# Fitting two helices to the charged face of a DUF1273 protein

How do you bind a surface that is both greasy and positively charged? On this DUF1273 domain-containing protein, leucine, isoleucine and methionine lie among lysines and arginines. A binder has to cover the hydrocarbon while leaving nearby charges with water or a partner.

The target sequence: MNLNFERTLCFTGHRPDKLYGYNYKTEGNRLLLLKLRSIIEMYITRRGVNTFVSGMALGIDIWSAQIILALKKKYPKIKLVCAIPCDEQWKKWRPEDIEVWHRVVEKADHVYYVSEEKYTPWCMNARNKWMVDNSNYVISVWDGEKTGGTYDCVKYAVKRNRSLMNLNPETLEKNVVKSID

The starting design, a 74-residue minibinder that meets it with two helices: NKEEDKEISKIIDTIIFTLLRIILILQDIKEELEDDEENKEENAEIIEILEIIIDILLGIVAFLEYVNDELENR

Predicted complex (target, then binder):
């Protein structure tokens, strides 16, 4: 699959256990997602981004994908790409979360399987590398803790000199990230 | 100068946070009206107006996010 690098943005961010719960309607999650939506809208209207890539994990990945699908009503030319790390990524999730995953995939403009095999220890990292390699812009929702998958993806984005914008889920402050020290 | 830019950015952040909380309140009102089965038809026009207002406010927040990003880059 060939994406327009210059107009493509990918997401990385925490899973719900590091946010305000698995219910996106908690006050903390609602405020976070409203801010995230407004940042996304800034990229659409002010930076010319028209392609958004989600890794489809629970939390920020899926919630961001849902925001893109909702924004298609206002911006019908934007596209959602699902970068799926492996077959049956959702296998161990709750039934309601599996249902959401399938609805998002069904409505996406493109679906890319990084691996068509079932889970391996490497598929998540391979998915993250593929997303960052194909995206000029990255939005992270990351608390700044230097551990875990979000941190690893942020590190890679910095290494690749991507335009990286972090949204801190506790303070709701956004900042450009140019280095990890 | 950079100290003035930082003060302006902080004011803009305060405005953004205030607008986000207002949007949250409007969403709660909209949801309450949507859950009111007894006045569903009467509430439909109000719900549509709330959706328009919420969209406008989110667009204003998006513009303010852009202004903050430009201040950080100069």

All structures and effects described here come from computational prediction rather than measurement. Each step mutates the current lead, meaning the best design so far, and is compared with it.

## The first helix beside the target's Lys35

Step one puts lysine in place of the binder's Ile16, and the prediction is much weaker binding. Ile16 only grazes the target's Lys35, yet the variant has no reliable bound pose. Setting one positive charge beside another is a plausible cause.

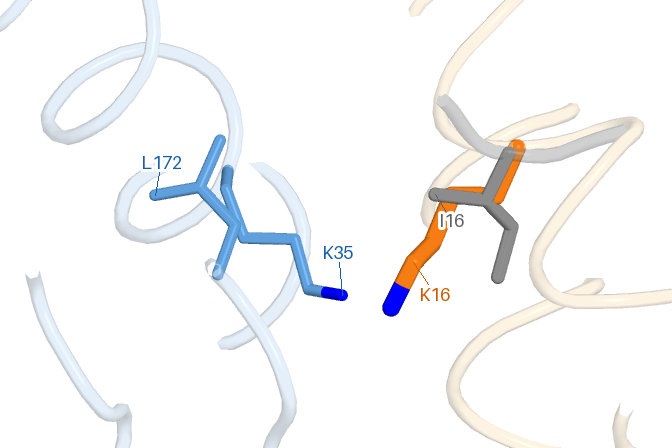
Lysine in place of Ile16, laid onto the earlier pose near the target's Lys35 and Leu172, with the old side chain gray, the new one orange and target residues blue. Dashes in these pictures mark polar contacts in a single prediction; the text follows the consensus of the predictions, so the two can differ.

## The second helix from Glu65 onward

With proline in place of Asp69 and methionine in place of Glu70, the binder's predicted affinity falls. The original acids form salt bridges with the target's Arg47, while neither replacement keeps a steady contact. Lost charge pairing could explain this, but proline also disrupts helices, and the effects cannot be separated.

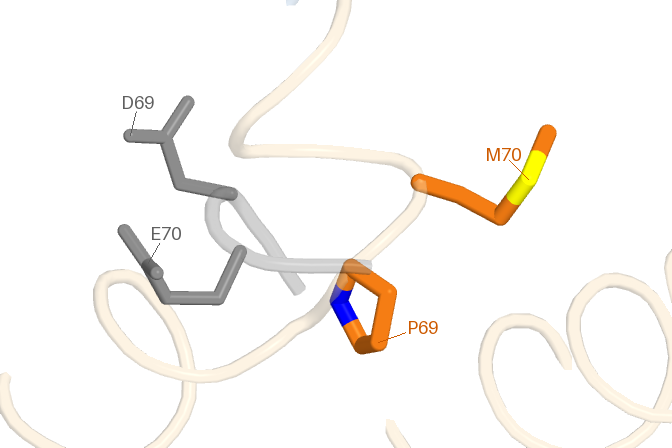
Proline in place of Asp69 and methionine in place of Glu70, with the old binder laid onto the new pose and no target residue close enough to draw.

With tryptophan in place of Glu65, the design is predicted to bind far worse than the current lead. The binder's glutamate rests against the target's Ile39, forms salt bridges with Lys35 and Lys174, and makes a backbone hydrogen bond to Lys174. Tryptophan yields no dependable pose, perhaps because a bulky, neutral ring cannot satisfy those lysines.

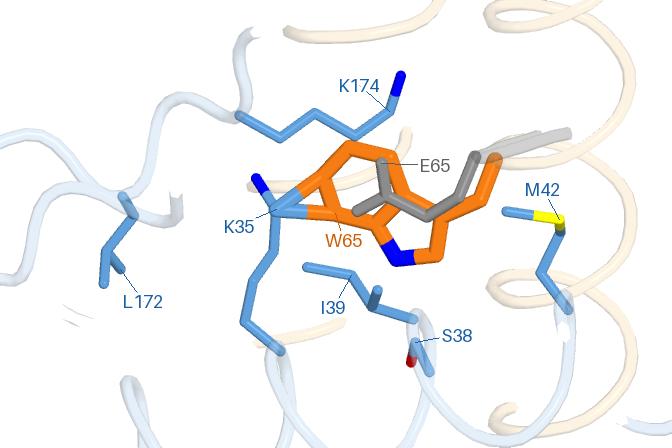
Tryptophan in place of Glu65, among the target's Lys35, Ser38, Ile39, Met42 and Lys174.

Aspartate in place of Glu65, together with isoleucine in place of Glu72, is a large predicted setback. Again the complex cannot be modelled with confidence. Aspartate keeps the charge but is a carbon shorter, so it may fall short of the target's lysines. Removing the binder's Glu72, which hydrogen-bonds to the backbone of the target's Val176, could also contribute.

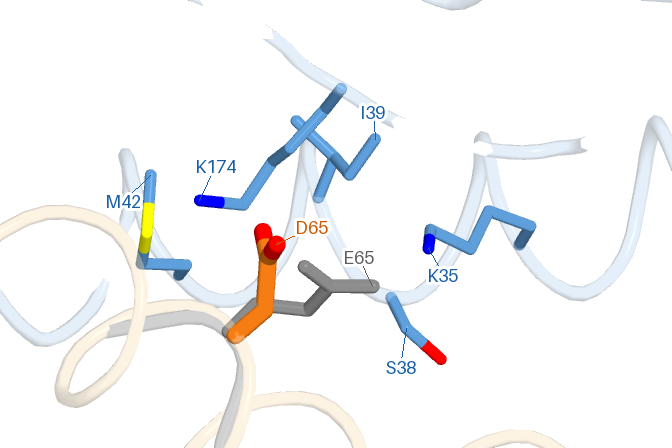
Aspartate in place of Glu65, laid onto the earlier pose near the target's Lys35, Ser38, Ile39, Met42 and Lys174.

## The far end of the first helix

Alanine in place of the binder's Glu32 leaves predicted binding about the same. Neither residue holds a steady contact with the target, which probably explains the indifference. The current lead keeps its glutamate.

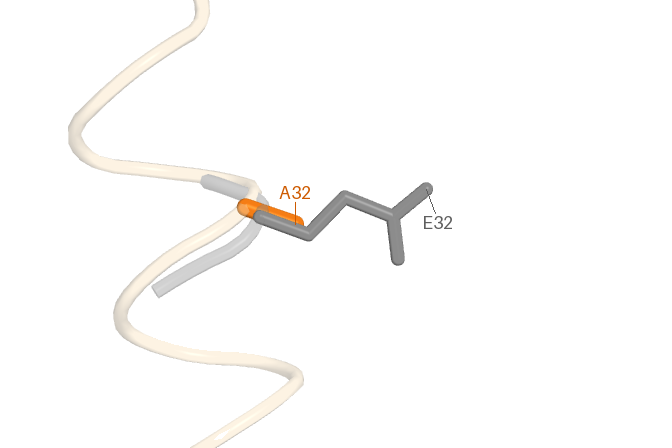
Alanine in place of Glu32, with no target residue near enough to draw.

With tyrosine in place of the binder's Gln27, computed affinity drops sharply. Glutamine hydrogen-bonds to the target's Arg30 and lies against Leu34, whereas the tyrosine variant has no trustworthy pose. The rigid ring may be too large for this spot.

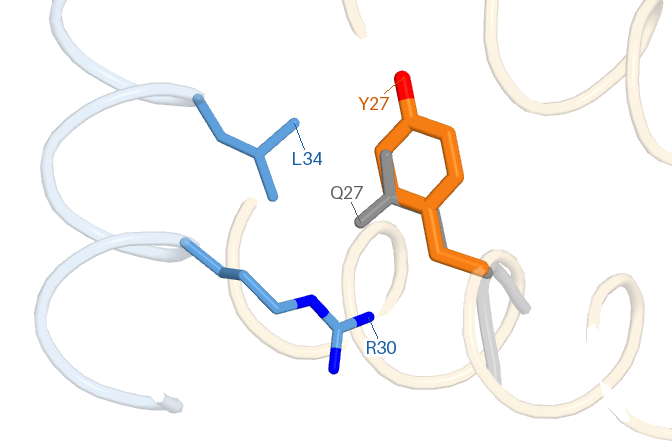
Tyrosine in place of Gln27, laid onto the earlier pose beside the target's Arg30 and Leu34.

## The middle of the second helix

A variant with tyrosine in place of Asp55 and leucine in place of Gly59 is predicted to bind worse than the current lead. The binder's Asp55 pairs with the target's Arg37 and Lys74; tyrosine merely leans on Lys74. The new leucine only brushes the target's Glu41, Lys74 and Tyr75. Together, the mutations seem to trade salt bridges for little useful packing.

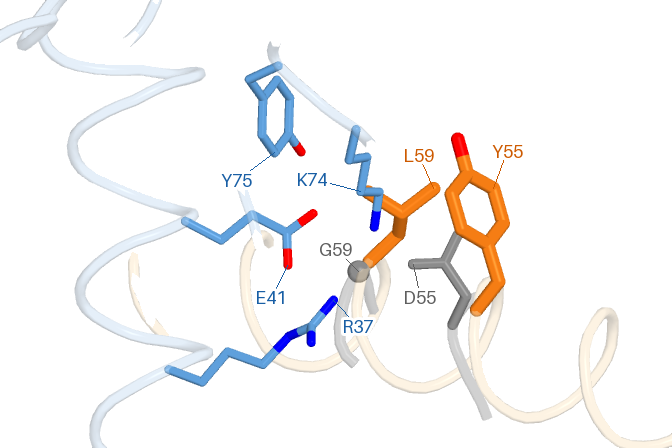
Tyrosine in place of Asp55 and leucine in place of Gly59, near the target's Arg37, Glu41, Lys74 and Tyr75.

Isoleucine in place of Val61 with glutamine in place of Glu65 is a major setback in the prediction. Isoleucine touches the target's Ser38, as valine does. Glutamine preserves the packing and the backbone hydrogen bond to the target's Lys174, but its neutral amide cannot form salt bridges. Missing charge is the likely problem, although the isoleucine may share responsibility.

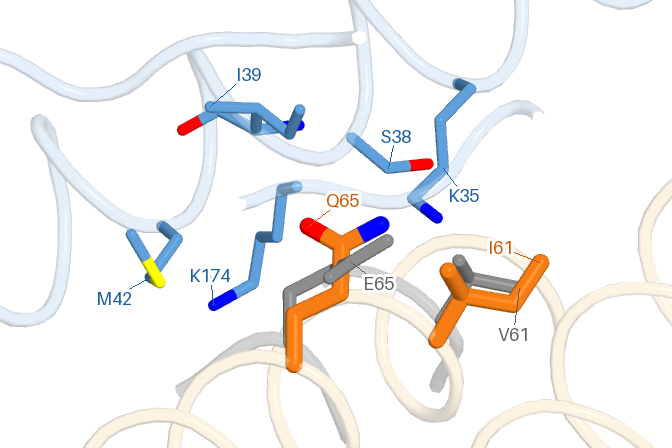
Isoleucine in place of Val61 and glutamine in place of Glu65, with the target's Lys35, Ser38, Ile39, Met42 and Lys174.

Methionine in place of the binder's Tyr66 makes modelled binding much weaker. Tyrosine spreads across the target's Met42, Arg46 and Arg47. Methionine loses Arg47, and so does the binder's Glu70. A broad aromatic face probably suits these arginines better than a narrow, flexible chain.

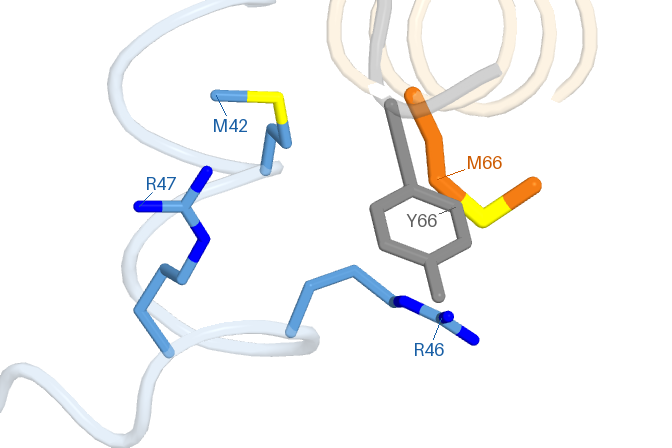
Methionine in place of Tyr66, beside the target's Met42, Arg46 and Arg47.

With alanine in place of the binder's Glu65, predicted affinity falls steeply. No convincing pose emerges. Since alanine is small, crowding alone cannot account for the results here. The position appears to need both the reach and the charge of glutamate.

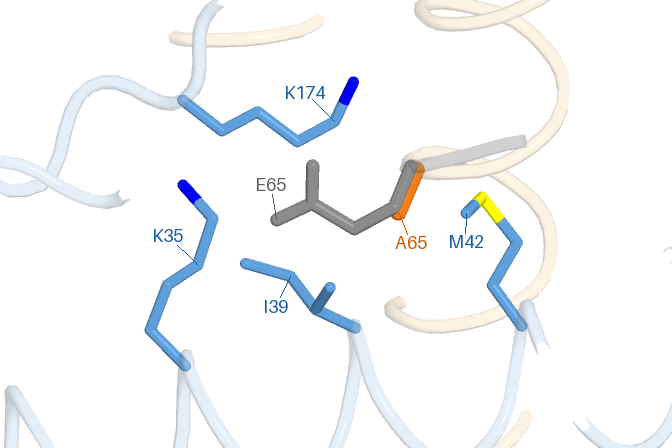
Alanine in place of Glu65, near the target's Lys35, Ile39, Met42 and Lys174.

## Around the target's Arg30

Methionine in place of the binder's Asp28 is predicted to bind better than the current lead. Aspartate forms a salt bridge with the target's Arg30, while methionine has no lasting target contact. The binder's Glu31 takes over that pairing, though hydrogen bonds to Arg30 from the binder's Leu24 and Gln27 disappear. The contacts do not clearly explain the gain; methionine's greater liking for helices may help. This variant becomes the current lead.

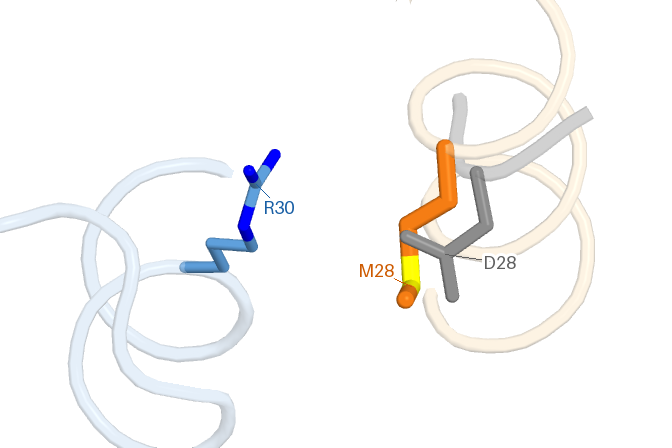
Methionine in place of Asp28, near the target's Arg30.

## Across both helices

Methionine in place of Leu20, combined with glutamine in place of Glu70, is a large computed setback. The binder's Leu20 sits against the target's Leu34 and Lys35, and methionine swaps Leu34 for Leu31. Glutamine gives up the salt bridge to the target's Arg47, which also loses touch with the binder's Tyr66. Either mutation could be responsible.

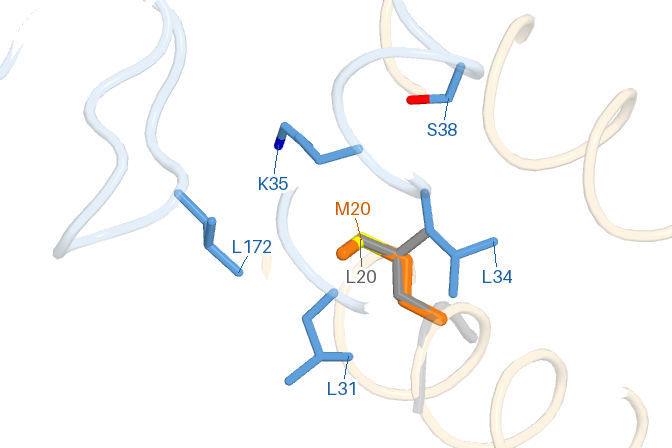
Methionine in place of Leu20, among the target's Leu31, Leu34, Lys35, Ser38 and Leu172.

Glutamate in place of Asp55 and histidine in place of Asn68 strengthen predicted binding. In the current lead, Asp55 pairs only with the target's Lys74; the longer glutamate reaches Arg37 too. Histidine hydrogen-bonds to the target's Lys174, which asparagine hardly meets. Both changes are plausible contributors, and both are carried forward.

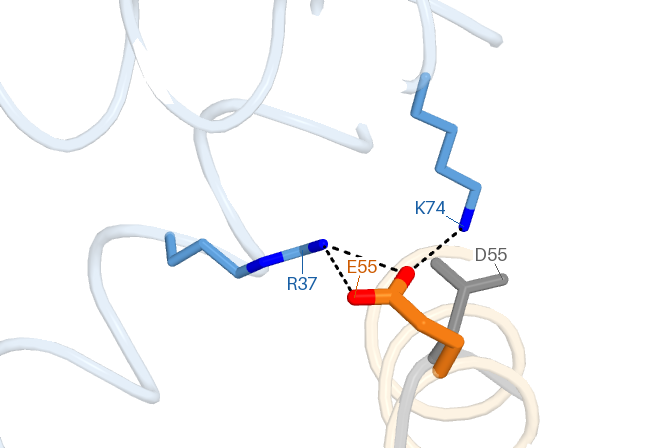
Glutamate in place of Asp55, with the target's Arg37 and Lys74.

With isoleucine in place of Leu20 and phenylalanine in place of Leu58, computed affinity rises. Isoleucine retains the contacts with the target's Leu34 and Lys35. The binder's Leu58 by now touches only the target's Arg37, whereas phenylalanine spans Arg37 and Leu34. Fuller coverage of this hydrophobic patch may be the benefit, though neither mutation is tested alone. The pair joins the current lead.

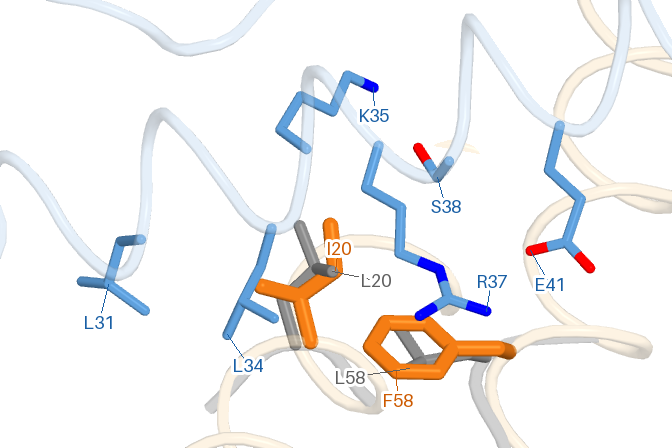
Isoleucine in place of Leu20 and phenylalanine in place of Leu58, near the target's Leu31, Leu34, Lys35, Arg37, Ser38 and Glu41.

The variant with valine in place of Leu24 and aspartate in place of Tyr66 is predicted to bind worse than the current lead. Valine stays on the target's Arg30 but exchanges Leu31 for Leu34. Aspartate gains salt bridges with the target's Arg46 and Arg47, yet loses tyrosine's packing against Arg47, and the binder's Phe63 leaves Arg46. The added charge pairing apparently cannot offset the combined changes in packing.

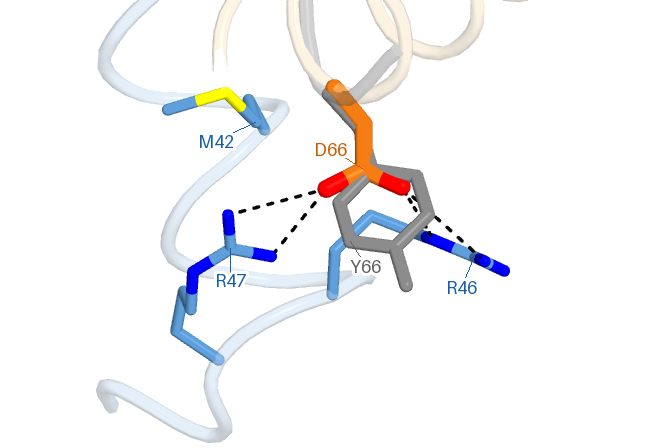
Aspartate in place of Tyr66, beside the target's Met42, Arg46 and Arg47.

## The whole interface

The best design overall carries Ile20, Met28, Glu55, Phe58 and His68. It is predicted to bind far better than the start, with a confidently modelled interface.

Its sequence: NKEEDKEISKIIDTIIFTLIRIILILQMIKEELEDDEENKEENAEIIEILEIIIEILFGIVAFLEYVHDELENR

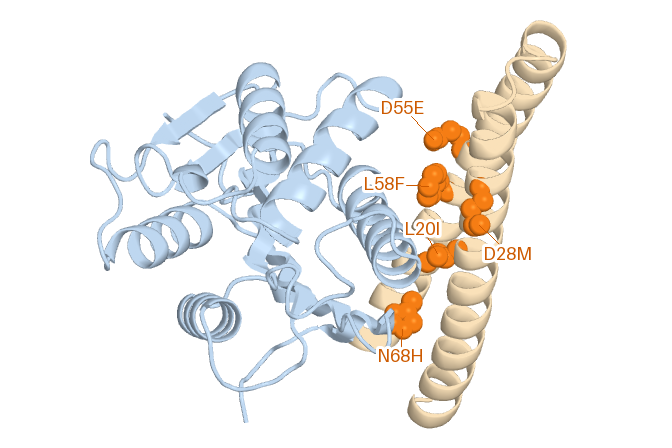
The final complex, with the target pale blue, the binder pale orange and side chains that differ from the start as orange spheres.

The predictions favor hydrophobic packing bordered by well-placed acids. The binder's Ile20, Ile23 and Phe58 cover the target's Leu34, while the binder's Leu24 meets the target's Leu31. Binder position 66 appears to want an aromatic ring across the target's Met42, Arg46 and Arg47.

The clearest preference is for glutamate at binder position 65, between the target's Lys35 and Lys174. The favored design also places Glu55 by the target's Arg37 and Lys74, Asp69 and Glu70 by its Arg47, and Glu31 by its Arg30. A hydrogen-bonding side chain at binder position 68 may add support at the target's Lys174.

On the binder, the predictions argue against lysine at 16, tyrosine at 27, and shortening, enlarging or neutralizing Glu65. They also caution against counting salt bridges: a design can shed one and improve, or gain some and fare worse.